User: The target is a transposase.

Target sequence: MSAAAETLISLLLPEGILDYFELTQVEKEGKMLNIYLEEKNIAPDGYSNKDLESKGFFPEVSIQDFPIRGQKVALCIKRRRWTVKKTGEIISRDWDLVRKGARMTTEFGLFLKGIFG

Starting antibody Fv: VH: EVQLVESGGGLVQPGGSLRLSCAASGFLQLLASENWVRQAPGKGLEWVGEIKIIILLQTTHYAESVKGRFTISRDDSKNSLYLQMNSLKTEDTAVYYCARVKLRIVNGKITQGKTSPWGQGTTVTVSS VL: DIVMTQTPLSLSVTPGQPASISCKSSQSLLNSNGITYLNWVLQKPGQSPQRLIYEVSNRASGVPDRFSGSGSGTDFTLKISRVEAEDVGVYYCMQYLNGRTFGQGTKLEIK

Co-folded model of the target and the binder:
């Protein structure tokens, strides 16, 4: 059951997206498939989770008409913020660093462009 | 907030049939477990069955006491869950609740989400 | 056929005092995926059931932090750190590893 579901979901989403995001809701609005993603509570590079406290999310960003092979899809994405316990500073993941990482698919690149605008 | 409303309960003779409905507000959910749970008068809760929706995959599972007699289905166009009850017995007399559990996928594993609405129930009485 | 056994079946508590409910399953509820399939459900007088705790220890939306769940394998506990009048009702543990099975219920009353 969960293995088949994982395979199906990975075929609909950009490769690598589920390394950083979790799937929190899927709903149908008319002919549109709305897929909701929240950033995992996994510390950005340069930090340890023990040093951070989750500070909720930025406002949801919706990537309309996301290109999945003839499907009408909106990706609705919540990016996470953290408080550094020692300093009180609010931080978030540096997606420029993620984009510059070793591997980037075309679909994941479009996703990142949607987030950054 | 999602609201679930059951209907279709009533008085029926043993051996009869009845179809319960559960109408949901909001958009159709494609990552959820939708359940029927019953409670006989003065008794505890008893699970009846489930339809689990994982995007395009739907599977059903039933309690042994109702297997072969009850069928769960959905009508996506009406955002509705159904329980078709056949060959009813006096032991099936109960309040029937529908309940939804939103699911999440975390690290490739299907887990429950924080919201799990229940309907108010509909009463089925099986009596001659 | 997983059997769920709750103790006690009835509990009378002075407001402000802690309460503890035990649930034992006839087999381990730990799946090979690392998830333990145990929930707690509350039915208040005259109301529909509501989920309190999912996956042993996660509070459902709107559930106060005075409720906590713990346990593993076959032995599980629901604790209420300070019982309030609104906590009266029947508490059920429920496995969902194979189908779903409720315990017998534990009726919580205020002394």
């Amino acid at each position: 059951m969960s293995a088949a579901a994982e395979t199906l979901i990975s075929l609909l989403l950009p490769e690598g997206i589920l390394d950083y995001f979790e799937l929190t809701q899927v709903e149908k609005e008319g002919k549109m498939l709305n897929i909701y993603l929240e950033e995992k509570n996994i510390a950005p590079d340069g930090y340890s989770n023990k040093d951070l406290e989750s500070k909720g999310f930025f406002p949801e960003v919706s990537i309309q008409d996301f290109p999945i092979r003839g499907q009408k899809v909106a990706l609705c994405i919540k990016r996470r913020r953290w408080t550094v316990k020692k300093t009180g500073e609010i931080i978030s993941r540096d997606w420029d660093l993620v984009r510059k990482g070793a591997r980037m698919t075309t679909e994941f690149g479009l996703f990142l462009k949607g987030i950054f605008g | 907030e999602v609201q679930l409303v059951e209907s279709g309960g009533g008085l029926v003779q043993p051996g009869g049939s009845l179809r319960l409905s559960c109408a949901a507000s909001g958009f159709l959910q494609l990552l959820a477990s939708e359940n029927w749970v019953r409670q006989a008068p003065g008794k505890g809760l008893e699970w009846v069955g489930e339809i689990k929706i994982i995007i395009l995959l739907q599977t059903t599972h039933y309690a042994e006491s109702v297997k072969g007699r009850f069928t769960i289905s959905r009508d996506d166009s009406k955002n509705s869950l159904y329980l078709q009850m056949n060959s009813l017995k006096t032991e099936d007399t109960a309040v029937y609740y529908c309940a939804r559990v939103k699911l999440r996928i975390v690290n490739g594993k299907i887990t429950q989400g924080k919201t799990s609405p229940w309907g108010q129930g509909t009463t089925v009485t099986v009596s001659s | 056929d997983i059997v769920m056994t709750q103790t006690p079946l009835s509990l009378s508590v002075t407001p402000g005092q802690p309460a503890s409910i035990s649930c034992k399953s006839s087999q381990s509820l730990l799946n090979s995926n690392g998830i333990t399939y145990l929930n707690w459900v509350l039915q208040k007088p005259g109301q529909s059931p509501q989920r309190l705790i999912y996956e042993v220890s996660n509070r459902a939306s709107g559930v106060p932090d005075r409720f906590s769940g713990s346990g593993s394998g076959t032995d599980f506990t629901l604790k209420i750190s300070r019982v309030e009048a609104e906590d009266v009702g029947v508490y059920y543990c429920m496995q969902y590893l194979n189908g779903r099975t409720f315990g017998q219920g534990t009726k919580l009353e205020i002394k």

All structures and changes in binding discussed here are computed predictions, not laboratory measurements.

Numbering each chain sequentially, what do heavy-chain L28T and I55V do together?

Advisor: The starting antibody has no reliably modelled position on the target, so neither residue has assignable contacts. Predicted binding is essentially unchanged. The mutant cannot be placed either, and the start remains the parent sequence.

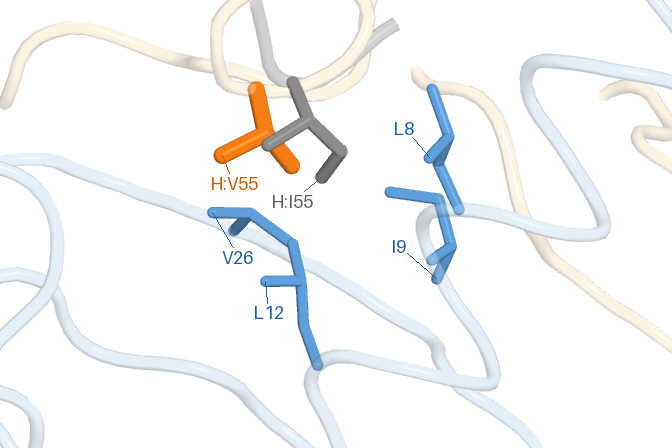
Heavy-chain I55V, with the old side chain in gray, the new one in orange, and target L8, I9, L12 and V26 in blue. The close-ups each come from a single predicted structure, whose polar contacts are dashed; the text goes by what most predictions agree on, which may be fewer bonds.

User: What about heavy-chain G108D?

Advisor: The partners of this CDR-H3 glycine are likewise unknown. The mutant is level with the parent sequence by the score. Its placement stays uncertain, and the substitution is set aside.

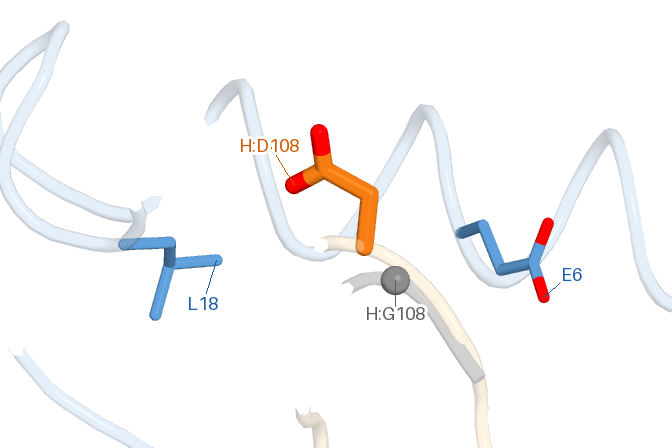
Heavy-chain G108D with target E6 and L18.

User: And heavy-chain L30Y?

Advisor: L30, in CDR-H1, also has no trustworthy contacts. With tyrosine, predicted binding is stronger. Y30 makes a backbone-to-backbone hydrogen bond with target V26 and rests against target V26, K28 and L33. The larger ring probably covers these aliphatic groups well enough to anchor the loop beside the target's strand. This mutant becomes the parent sequence.

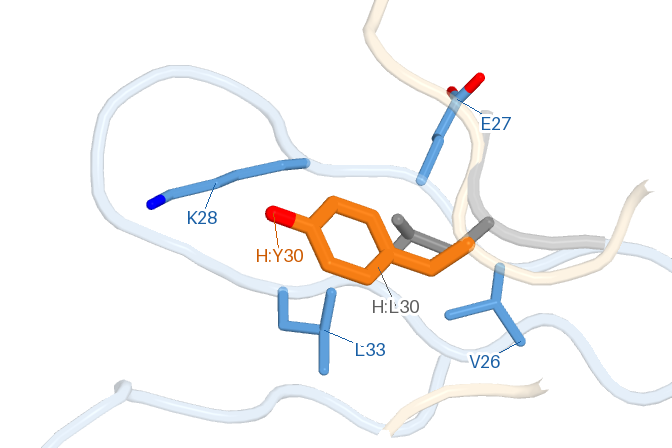
Heavy-chain L30Y with target V26, E27, K28 and L33.

User: What happens with heavy-chain K102Y plus N107D?

Advisor: Both are in CDR-H3, where K102 grazes target Q25 and N107 hydrogen-bonds to target K40. The pair is predicted to stabilize the complex. Y102 lies against target Q25, and D107 forms a salt bridge with target K40. Heavy-chain F27 and Q29 gain contacts with target K28 and Q25, respectively, while heavy-chain I110 leaves target M1. Either added packing or charge pairing could be responsible, and both substitutions carry forward.

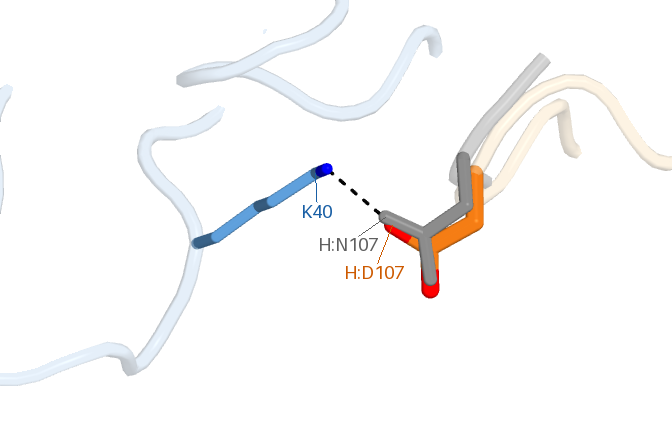
Heavy-chain N107D with target K40.

User: What does heavy-chain D107N do by itself?

Advisor: It removes the charge that pairs with target K40, and the modelled interaction holds steady. A hydrogen bond replaces the salt bridge. Since this mutant retains heavy-chain Y102, the tyrosine likely accounts for the preceding gain. The parent sequence keeps D107.

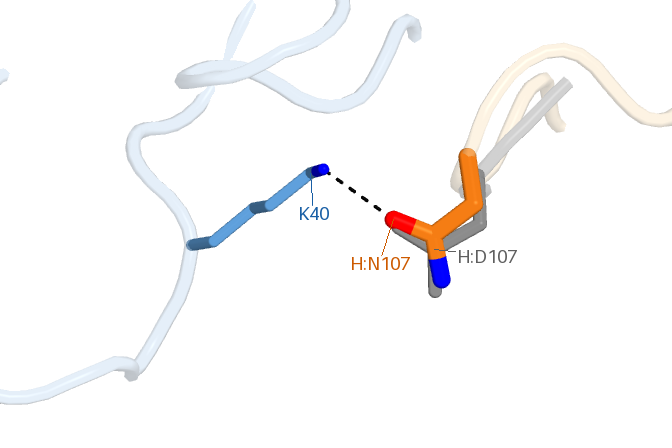
Heavy-chain D107N with target K40.

User: How do heavy-chain L28T and Q29S fare?

Advisor: In CDR-H1, L28 shares a backbone hydrogen bond with target K28, and Q29 hydrogen-bonds to target Q25 and E27. Predicted binding is weaker for the mutant. Both new residues only skim the strand, and heavy-chain F27 and Y102 lose their packing against target K28 and Q25. The loop seems to slip out of its backbone pairing, though neither substitution can be singled out. Both are dropped.

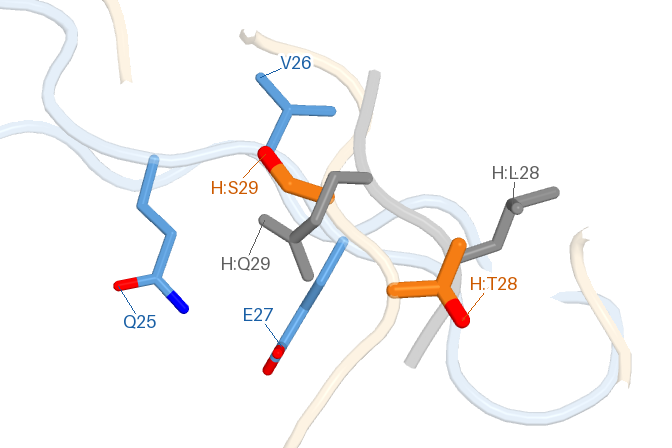
Heavy-chain L28T and Q29S with target Q25, V26 and E27.

User: What about heavy-chain I105T?

Advisor: I105, in CDR-H3, touches target I9 and L23 and pairs with the backbone of the latter. The modelled interaction gets stronger. T105 gives up target I9 but keeps both L23 contacts, adding hydrogen bonds to target E22 and the L23 backbone. A small side chain with a hydroxyl probably suits this strand edge, where polar groups are available.

Its neighbours adjust too. Heavy-chain R104 loses salt bridges with target E22 and E38, and heavy-chain V106 leaves E22. Heavy-chain D107 gains a backbone hydrogen bond with that glutamate despite their like charges, and heavy-chain L31 settles against target Q25. T105 joins the parent sequence.

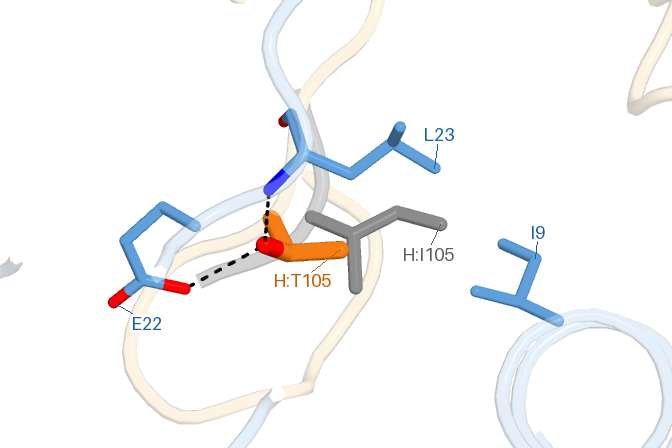
Heavy-chain I105T with target I9, E22 and L23.

User: And heavy-chain I55W?

Advisor: I55, in CDR-H2, sits against L12 on a target helix. Tryptophan is predicted to destabilize the complex severely, and the antibody can no longer be placed with confidence. The bulky indole may not fit beside the helix, although there are no reliable contacts to confirm this. I55 stays.

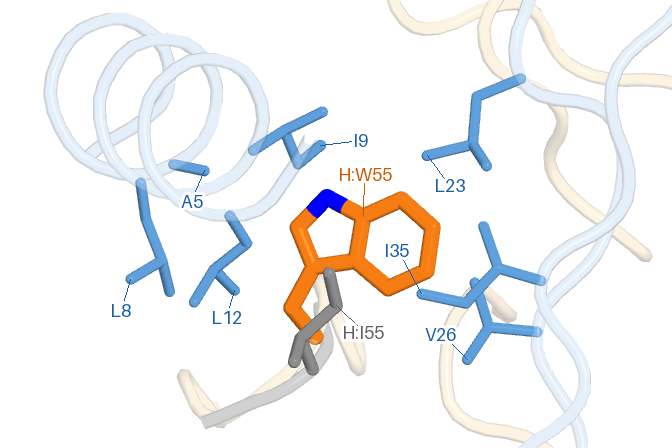
Heavy-chain I55W laid onto the parent sequence's pose, with target A5, L8, I9, L12, L23, V26 and I35.

User: What do heavy-chain L28Y and K109R do?

Advisor: L28 pairs with the backbone of target K28, while K109 in CDR-H3 leans on target E6. The mutant is inferior by the score. Both contacts survive, but heavy-chain L31 loses its packing with target Q25. That hardly explains the decline or shows which substitution causes it, and neither is kept.

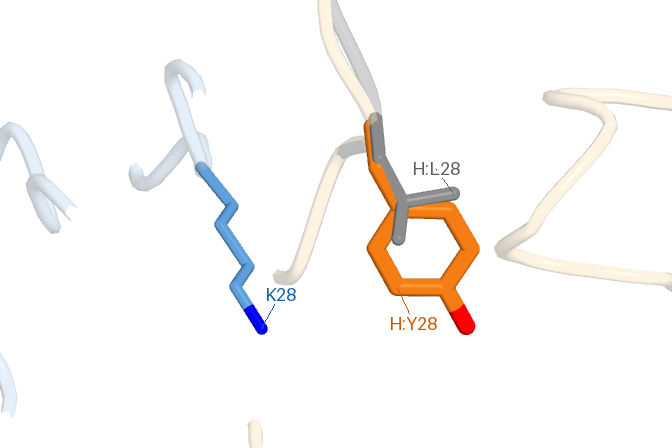
Heavy-chain L28Y with target K28.

User: How does heavy-chain Y30D compare?

Advisor: Y30 bonds to the backbone of target V26 and covers target V26, K28 and L33. With aspartate, predicted binding is far weaker, and no dependable pose remains. A short, charged side chain presumably cannot replace the ring on this largely nonpolar patch. Leucine also leaves the pose uncertain, so size or aromatic shape seems to matter. The parent sequence retains Y30.

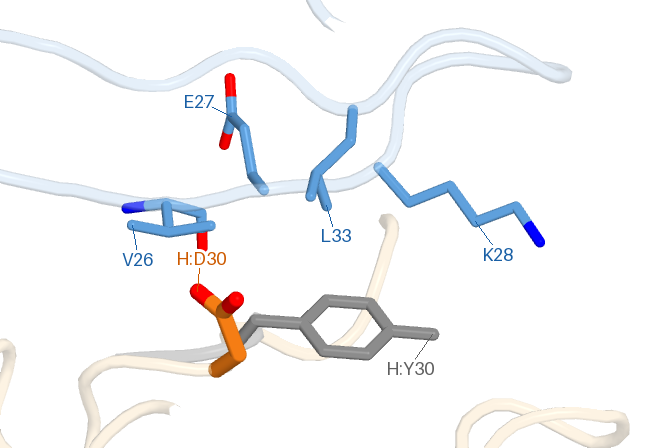
Heavy-chain Y30D laid onto the parent sequence's pose, with target V26, E27, K28 and L33.

User: What about heavy-chain L28F with R104Y?

Advisor: L28 has its backbone bond to target K28, and R104 in CDR-H3 rests on target T24. The modelled interaction is about as strong as before. Both contacts persist, heavy-chain D76 gains a salt bridge with target K28, and heavy-chain G108 gains a backbone hydrogen bond with target E22. The new side chains apparently fill the old roles, with no net benefit from the extra contacts. The parent sequence is unchanged.

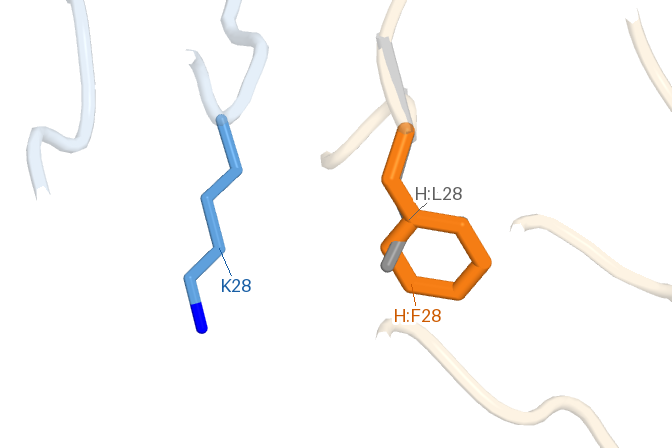
Heavy-chain L28F with target K28.

User: And heavy-chain Q29T?

Advisor: Q29 hydrogen-bonds to target Q25 and E27. Threonine is predicted to leave the stability of the complex much the same. It bonds to the backbone of target V26 instead, while heavy-chain G108 gains a backbone hydrogen bond with target E22. One polar link to the strand may stand in for another. The parent sequence keeps Q29.

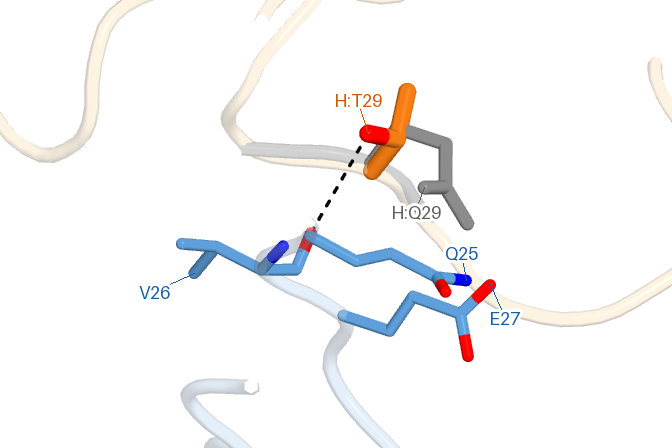
Heavy-chain Q29T with target Q25, V26 and E27.

User: What happens with heavy-chain R104K?

Advisor: R104 lies against target T24. By the score, the mutant is comparable. Lysine only brushes target L23 and T24, which suggests that this packing contributes little. The substitution is not carried forward.

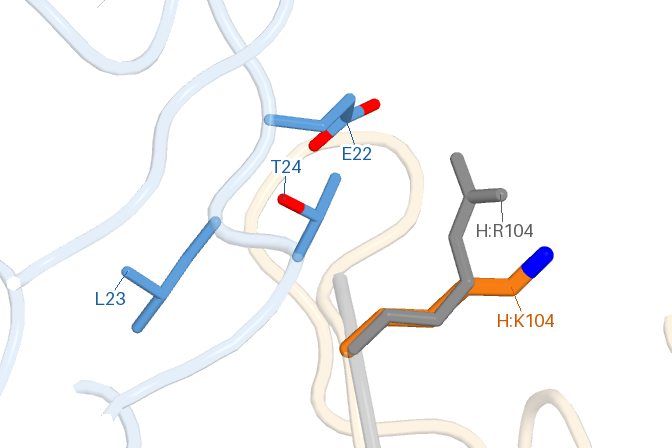
Heavy-chain R104K with target E22, L23 and T24.

User: How does heavy-chain T105L fare?

Advisor: T105 hydrogen-bonds to target E22 and the backbone of target L23, and also packs against that leucine. The modelled interaction gets weaker. L105 keeps the backbone pairing and touches target E6, I9 and L23, but lacks the hydroxyl's bonds. Heavy-chain R104 and V106 regain target E22, heavy-chain I55 shifts from target L12 to I9, and heavy-chain L31 and I54 lose target Q25 and I9, respectively. With leucine and isoleucine both trailing threonine, polar bonding probably counts for more here than hydrophobic bulk. T105 stays.

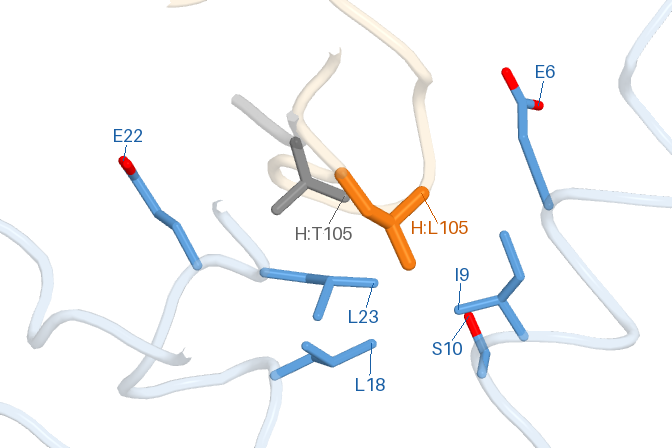
Heavy-chain T105L with target E6, I9, S10, L18, E22 and L23.

User: What do heavy-chain Q29R and I110F do?

Advisor: Q29 bonds to target Q25 and E27. I110, in CDR-H3, nestles against target E6 and I9 and has a backbone hydrogen bond with E6. Predicted binding is much weaker for this pair. R29 contacts the same two residues and forms a salt bridge with target E27, while F110 spreads over target A5, E6, I9 and L23 without the backbone bond. Despite a few gains elsewhere, heavy-chain F27 loses target K28 and heavy-chain K109 loses target E6. The larger side chains may displace their loops, but their effects cannot be separated. Neither is kept.

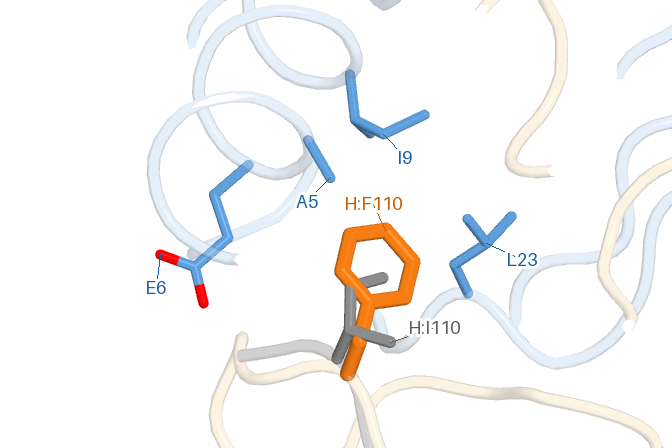
Heavy-chain I110F with target A5, E6, I9 and L23.

User: Which sequence ranks highest overall?

Advisor: It is the mutant carrying heavy-chain L30Y, K102Y, I105T and N107D, with no light-chain changes. Its predicted binding is far stronger than the start's, and its interface is confidently modelled.

Final sequence: VH: EVQLVESGGGLVQPGGSLRLSCAASGFLQYLASENWVRQAPGKGLEWVGEIKIIILLQTTHYAESVKGRFTISRDDSKNSLYLQMNSLKTEDTAVYYCARVYLRTVDGKITQGKTSPWGQGTTVTVSS VL: DIVMTQTPLSLSVTPGQPASISCKSSQSLLNSNGITYLNWVLQKPGQSPQRLIYEVSNRASGVPDRFSGSGSGTDFTLKISRVEAEDVGVYYCMQYLNGRTFGQGTKLEIK

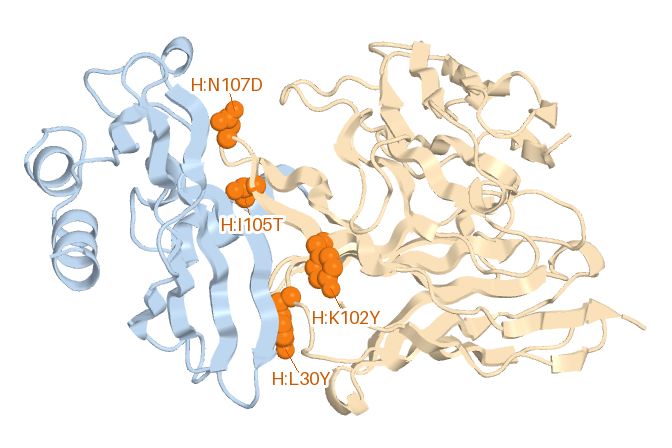
The whole final complex, with the target in pale blue, the antibody in pale orange and the side chains that differ from the start as orange spheres.

User: What does this target want from a binder?

Advisor: The predictions favor heavy-chain loops that pair with the backbone of the target's E22 to E29 strand while covering the nearby helix. Heavy-chain positions 28, 30 and 105 make the backbone pairs. Position 30 does best with an aromatic ring over target V26, K28 and L33, and position 105 with a small hydroxyl-bearing side chain beside target E22 and L23. Tyrosine also appears helpful at heavy-chain 102, although it is not among the final interface's main contacts.

Against the helix, the modelled interface uses aliphatic side chains, from heavy-chain I54 to L57 and I110. There is more freedom at heavy-chain 29 (glutamine or threonine), 104 (arginine or lysine) and 107 (aspartate or asparagine).

The predictions disfavor aspartate at heavy-chain 30, tryptophan at 55 and purely aliphatic residues at 105, as well as the heavy-chain pairs L28T with Q29S, L28Y with K109R, and Q29R with I110F. An added salt bridge does not reliably strengthen predicted binding, so close fit and backbone pairing appear to come first.